Fitting a nanobody to an anti-sigma factor antagonist

How do you cover a greasy patch of protein when charged groups lie right beside it? That is the problem posed by our target, an anti-sigma factor antagonist from Actinomycetes, where hydrophobic side chains share a surface of helices and loops with aspartates and an arginine. The structures here are computed, and every verdict on binding is a prediction about the interface, not a measurement.

The target: MQHDNGLTVSLQPHTSGPHLLVVAGDLDHHTTPRLRAALEEVKFGPDADLVIDLSGLTFCDSTGIATLVAAHQRAADAGAALFLAGLDADIARVFQIMGLDQLLSFYDSPEEAVRALSE

The starting nanobody: QWQLVESGGGLVQAGGSLRLSCTASGFTLEGNAMGWYRQTAGNEREWVALIIAGDLDFYADSVKGRFTISRDNAKNTVYLQMNSLKPEDTAVYYCTAVEADHDRGKFYFYWGQGTPVTVSS

Co-folded model of the target and the binder:
């Protein structure tokens, strides 16, 4: 059996403001189904934005990137914002070099991302 | 050892087309993120196109609608089809691959040698 590198995904209780999805561990081909399942629980809309807290993300490969990009597109199609927050500097640099900073919105922390959506 | 070799560059008149190729050896293209960059003298490298898992492709605004990235996993090759070329597309074009090394928790970029493209008016 393969060793499971593990991914935890937790959609926080929503009362007002943007949804918050907390992601930690390794995001790869083996673990992306967990992220996709959690994303299916989010109802995007003009008043239903999402912040994904990636501060616990330790690894992300091409499959993980594709999953995040697909979620962003789904949000955009519904008129919602999807912000990524707290990316490790090495992962953020990979995204920037790939040009994803032209498509996606990154913030240093979840708190900053939530604040930006309140403005 | 990992190698990326670009080919297909050359001289073309404005409005023309070129197809760049980038063949990988020492690793399998499938499953890796691949991209194209370009550089003019005295400037930083500029991102052009990206292809990732599921053959999702993305482009810089300056080339959208004119350039298409694709790959052929059987030939271990990524392509950049460049149509409606403009003089401002003149640059050295570099192929890159991103290796996500799970065991080391690191990402590595690999670059080809570059293939020059000149678009004359």
């Amino acid at each position: 059996m393969q060793h499971d590198n593990g991914l935890t995904v937790s959609l926080q209780p929503h009362t007002s403001g943007p949804h918050l999805l907390v992601v930690a561990g390794d995001l790869d081909h083996h673990t992306t189904p967990r992220l996709r399942a959690a994303l299916e629980e989010v109802k995007f809309g003009p008043d239903a934005d999402l912040v994904i807290d990636l501060s616990g993300l330790t690894f992300c490969d091409s499959t993980g990137i594709a999953t995040l990009v697909a979620a962003h597109q789904r949000a955009a199609d519904a008129g919602a914002a999807l912000f990524l927050a707290g990316l490790d500097a090495d992962i953020a640099r990979v995204f920037q070099i790939m040009g994803l900073d032209q498509l996606l919105s990154f913030y240093d922390s979840p708190e900053e991302a939530v604040r930006a959506l309140s403005e | 050892q990992w190698q990326l070799v670009e080919s297909g560059g050359g001289l073309v008149q404005a409005g023309g087309s070129l197809r760049l190729s980038c063949t990988a050896s020492g690793f399998t293209l499938e499953g890796n993120a691949m991209g194209w960059y370009r550089q003019t003298a005295g400037n930083e490298r500029e991102w052009v196109a990206l292809i990732i898992a599921g053959d999702l492709d993305f482009y810089a605004d300056s080339v959208k609608g004119r350039f298409t990235i694709s790959r052929d996993n059987a030939k271990n090759t990524v392509y950049l089809q460049m149509n409606s070329l403009k003089p401002e597309d003149t640059a050295v074009y570099y192929c890159t691959a991103v290796e996500a090394d799970h065991d080391r928790g690191k990402f590595y970029f690999y670059w080809g040698q570059g293939t020059p493209v000149t678009v004359s008016s």

Numbering is sequential along each chain, not by antibody convention. At the start, the nanobody's framework residues Tyr37 and Trp47 hydrogen-bond to the target's backbone at Ile97 and Met98. CDR2 lies against the helices, and CDR3 reaches the target's Phe59 and Asp26. We compare each nanobody variant with the best so far, the working design.

We begin with phenylalanine 107 to lysine, which ranks worse. This CDR3 ring rests against the target's Cys60, Ile91 and Val94, a nonpolar setting that probably suits a charge poorly. The variant cannot be placed reliably, so its contacts are unknown.

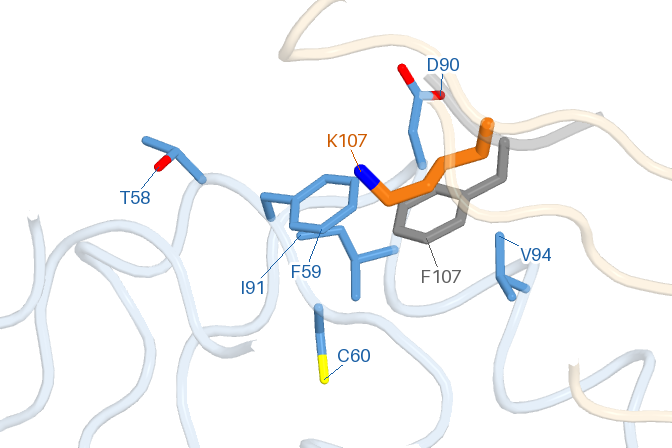
Phenylalanine 107 (gray) to lysine (orange), with target residues including Cys60, Ile91 and Val94 in blue. These views use one predicted model apiece and draw its polar contacts as dashes; only those that persist from model to model count as bonds in the text.

Glycine 31 to phenylalanine, together with phenylalanine 107 to valine, also ranks worse. Gly31 only grazes the target's Ser62, and valine may be too short to replace the ring at 107. With no trustworthy model of this complex, and two changes at once, we cannot assign the blame.

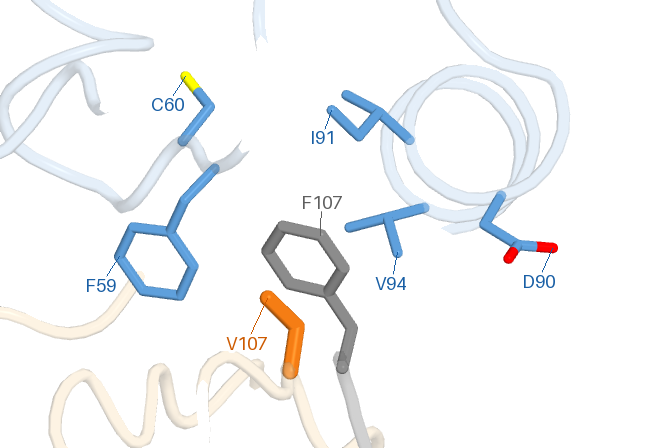
Phenylalanine 107 to valine, near the target's Cys60, Ile91 and Val94.

Alanine 100 to leucine leaves predicted affinity about the same. Both side chains touch the target's Phe59 and Asp61, so the extra bulk finds no new partner. We keep the starting sequence.

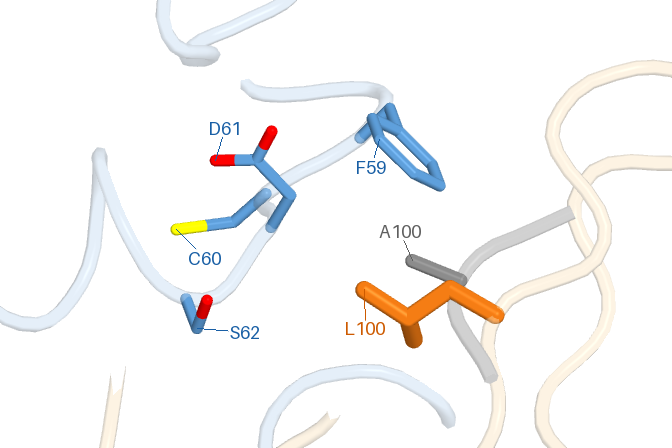
Alanine 100 to leucine, beside the target's Phe59 and Asp61.

With glycine 105 to lysine, predicted affinity is higher. The glycine, in CDR3, has no lasting contact, whereas lysine forms a salt bridge with the target's Asp26 and lies against Phe59. A positive tip on a hydrocarbon stem plausibly suits an acid next to a ring. This becomes the working design.

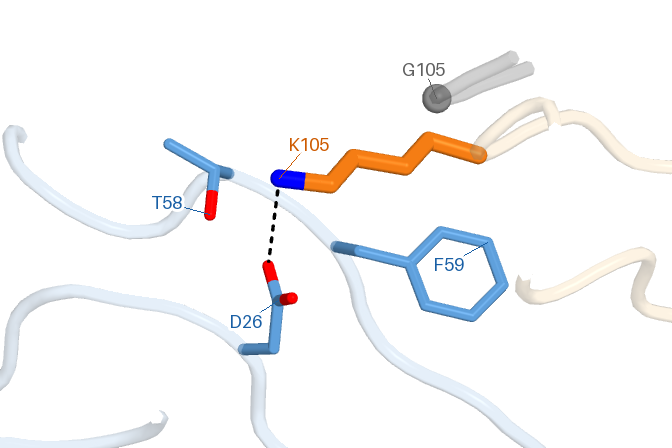
Glycine 105 to lysine, with the target's Asp26, Thr58 and Phe59.

Next, isoleucine 52 to leucine comes with phenylalanine 109 to glutamate, and the pair ranks better. Leu52 keeps the same target partners, Ile65 and Ala66. Position 109 gives up the target's Val94 and Met98, stays on Ile97 and gains a salt bridge with Arg93. That charge pair is a tempting explanation, but neither change is tested alone. Both carry forward.

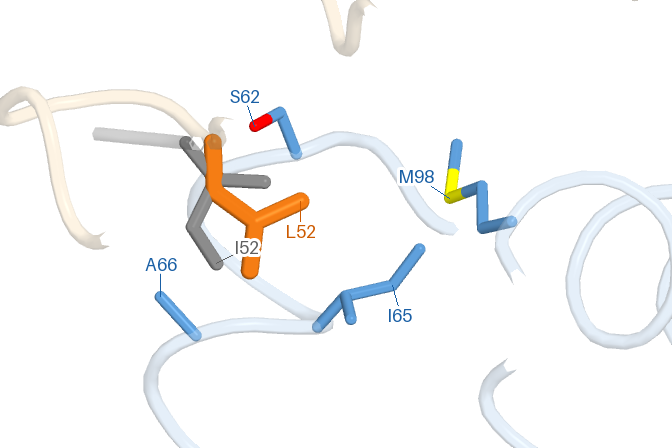
Isoleucine 52 to leucine, beside the target's Ile65 and Ala66.

Phenylalanine 107 to histidine ranks better and is kept. Histidine stays against the target's Phe59 and Val94, loses Ile91, and hydrogen-bonds to the backbone of Cys60. It seems to offer something lysine and valine cannot: a flat ring with a nitrogen that can satisfy nearby backbone.

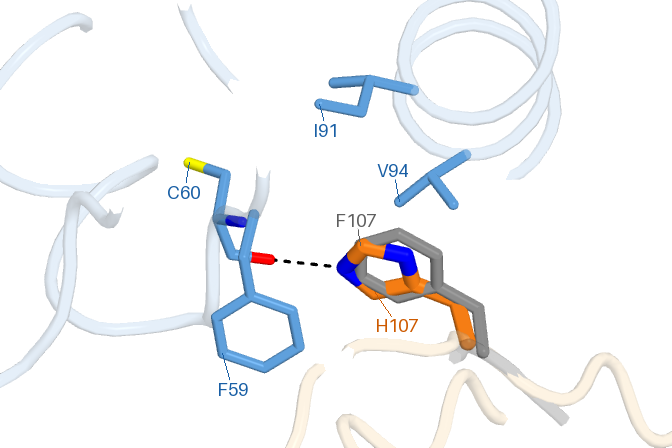
Phenylalanine 107 to histidine, among the target's Phe59, Cys60, Ile91 and Val94.

Now take phenylalanine 58 to glycine: predicted affinity is higher. The CDR2 ring lies on the target's Val69 and Leu103, while glycine hardly reaches Leu103. However, the nanobody's Leu56 gains the target's Val69 and Ala70, and its Trp47 gains the target's Met98. Perhaps removing the ring lets its neighbours settle closer. Gly58 joins the working design.

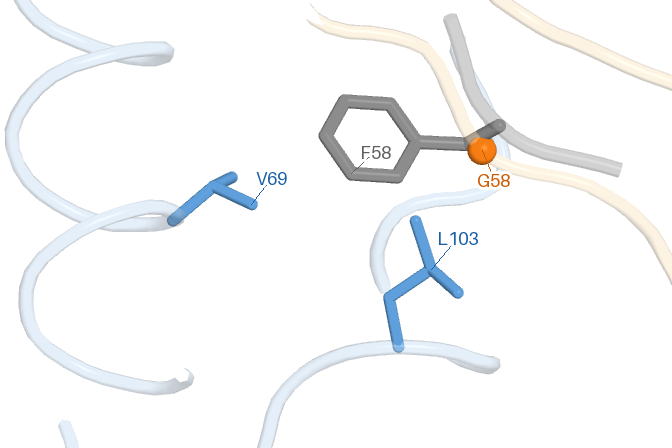
Phenylalanine 58 to glycine, facing the target's Val69 and Leu103.

Leucine 52 to glutamate, with alanine 100 to glycine, ranks far worse. Glu52 keeps the target's Ala66 but loses Ile65. Gly100 only brushes the target's Phe59, and both it and the nanobody's His102 let go of the target's Asp61. A charge against a nonpolar helix and a looser CDR3 could each contribute.

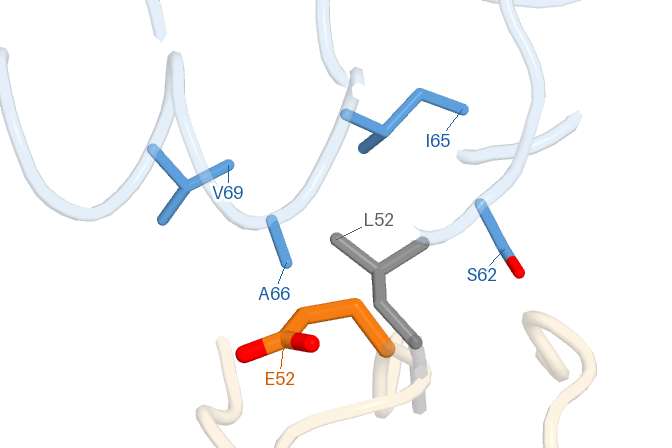
Leucine 52 to glutamate, near the target's Ser62, Ile65, Ala66 and Val69.

Asparagine 32 to alanine plus lysine 105 to arginine ranks about the same. Either residue at 32 just skims the target's Ser62. Arginine preserves the salt bridge to the target's Asp26 and the contact with Phe59, and adds a hydrogen bond to Thr58. Either positive side chain appears to serve, and the working design stands.

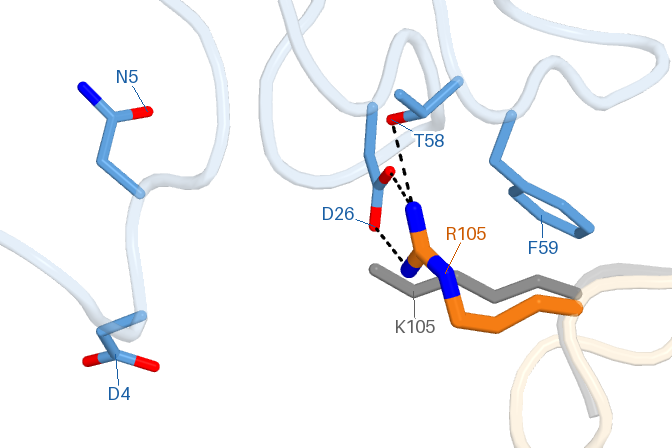
Lysine 105 to arginine, with the target's Asp26, Thr58 and Phe59.

For leucine 56 to methionine, predicted affinity is essentially unchanged. Both cover the target's Ala66, Val69 and Ala70, as we might expect of similarly sized hydrophobic side chains. Leucine stays.

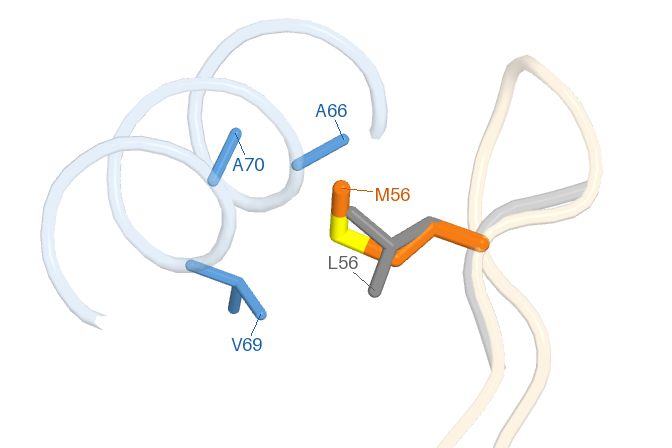
Leucine 56 to methionine, against the target's Ala66, Val69 and Ala70.

Glycine 31 to aspartate with glutamate 109 to aspartate ranks about level with the working design. Position 31 remains at the fringe, by the target's Ser62. The shorter acid at 109 still pairs with the target's Arg93 and touches Ile97, which may be enough, although the nanobody's Val98 loses some packing. Neither change is kept.

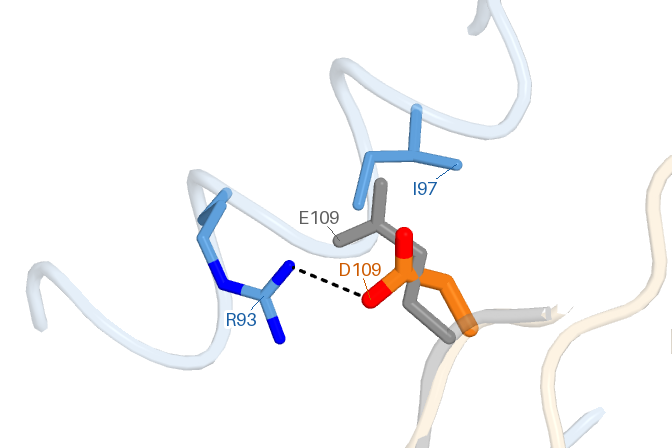
Glutamate 109 to aspartate, beside the target's Arg93 and Ile97.

When we change leucine 50 to tryptophan, predicted affinity is lower. Leucine sits on the target's Met98 and Leu100, and tryptophan keeps both and adds Val69. But the nanobody's Trp47 loses its packing against the target's Met98 and Leu103, and its Leu56 leaves the target's Ala70. The large ring probably crowds its neighbours.

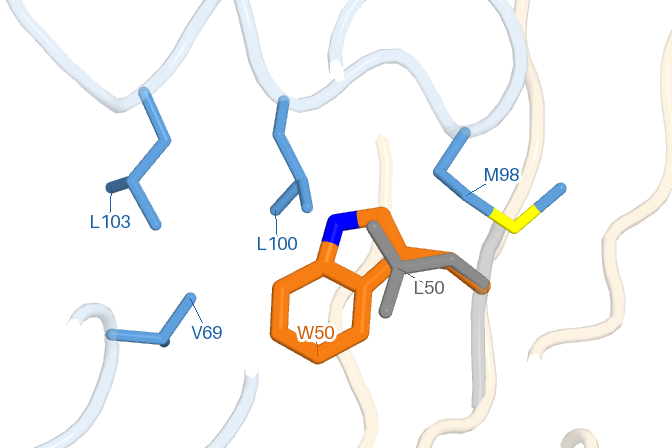
Leucine 50 to tryptophan, among the target's Val69, Met98, Leu100 and Leu103.

Leucine 50 to glycine ranks far worse. Without a side chain, this position has no stable hold on the target's Met98 or Leu100, which likely leaves a hollow in the hydrophobic middle of the interface.

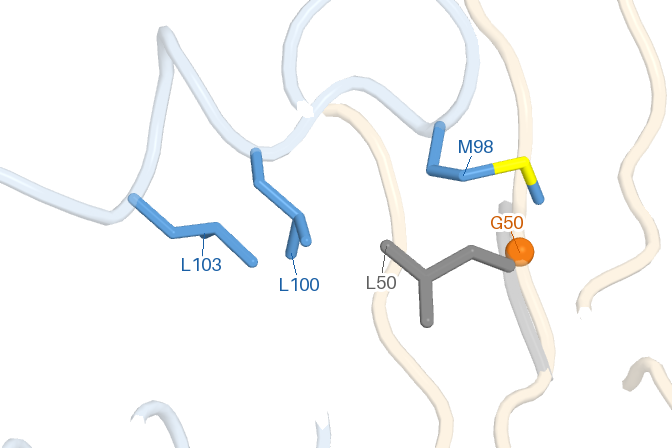
Leucine 50 to glycine, facing the target's Met98, Leu100 and Leu103.

Leucine 50 to aspartate, paired with threonine 96 to isoleucine, gives lower predicted affinity. Asp50 touches the target's Met98 but not Leu100. Ile96 meets the target's Ile97, which threonine scarcely reaches, while the nanobody's Tyr37 loses a hydrogen bond to the backbone of the target's Gln96. Burying an acid is a plausible cost, though the two changes cannot be separated. Leu50 and Thr96 remain.

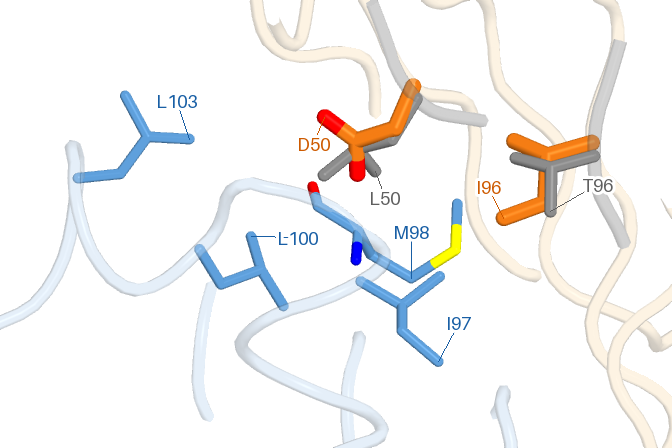
Leucine 50 to aspartate and threonine 96 to isoleucine, with the target's Ile97, Met98 and Leu100.

Glycine 31 to aspartate returns, now with alanine 100 to phenylalanine, and the ranking hardly moves. Asp31 stays peripheral. Phe100 extends alanine's contacts to the target's Cys60, Ser62 and Val94, and the backbone of the nanobody's Asn32 hydrogen-bonds to that serine. Meanwhile, His107 loses the target's Phe59 and its bond to Cys60, and the nanobody's Leu56 leaves the target's Ala70. Gains and losses may cancel, and neither change is adopted.

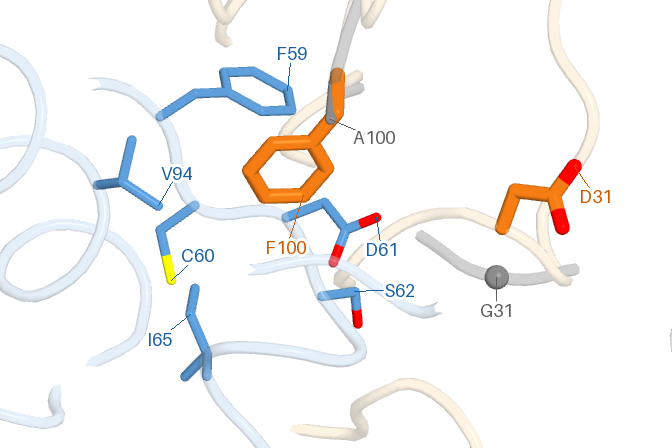
Alanine 100 to phenylalanine and glycine 31 to aspartate, with the target's Phe59, Asp61, Ser62 and Val94.

Methionine 34 to valine with alanine 100 to phenylalanine ranks better, and both are kept. Position 34 has only a glancing contact with the target's Met98, before and after. Phe100 makes the same broad contacts as in the previous variant, Asn32 again gains its hydrogen bond, and His107 again loses its own. This time Leu56 holds on to the target's Ala70, but the contacts do not clearly explain the different outcomes, and we cannot credit phenylalanine alone.

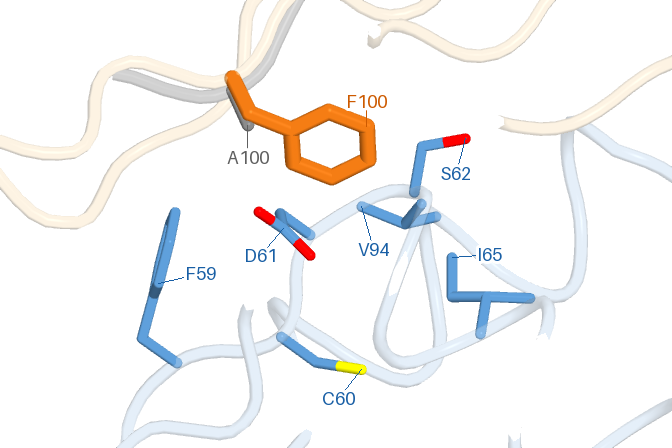
Alanine 100 to phenylalanine, with the target's Phe59, Cys60, Asp61, Ser62 and Val94.

That variant is the best of the series. It ranks far better than the start, and its interface is predicted with confidence. It carries Val34, Leu52, Gly58, Phe100, Lys105, His107 and Glu109.

Its sequence: QWQLVESGGGLVQAGGSLRLSCTASGFTLEGNAVGWYRQTAGNEREWVALILAGDLDGYADSVKGRFTISRDNAKNTVYLQMNSLKPEDTAVYYCTAVEFDHDRKKHYEYWGQGTPVTVSS

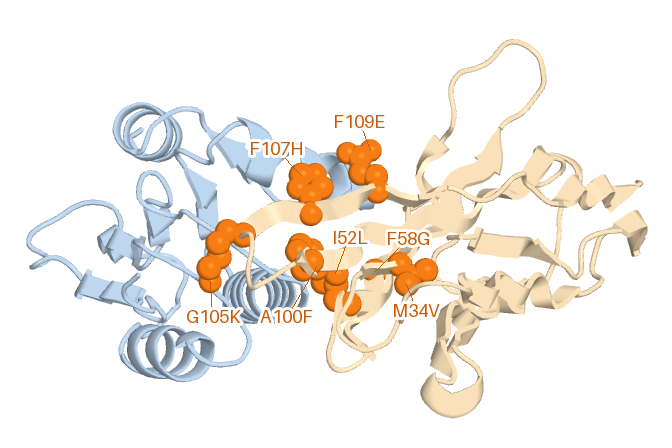
The whole final complex, with the target in pale blue, the nanobody in pale orange and the side chains that differ from the start as orange spheres.

So what does this target want from a binder? The predictions favor a hydrophobic centre built from medium-sized side chains: leucine at 50 on the target's Met98 and Leu100, leucine at 52 on Ile65 and Ala66, and leucine or methionine at 56. Around them, the nanobody's Tyr37 and Trp47 hydrogen-bond to the target's backbone, and glycine at 58 does better than phenylalanine.

In CDR3, they favor matched charges: lysine or arginine at 105 for the target's Asp26 and, less certainly, an acid at 109 for its Arg93. Histidine is the preferred residue at 107, while phenylalanine fits at 100 but comes out ahead only alongside Val34.

The things to avoid are emptying or overfilling position 50, putting lysine at 107 and, judging from paired changes, placing acids at 50 or 52. More contacts at one position need not mean higher predicted affinity, so judge each side chain by what happens to its neighbours too.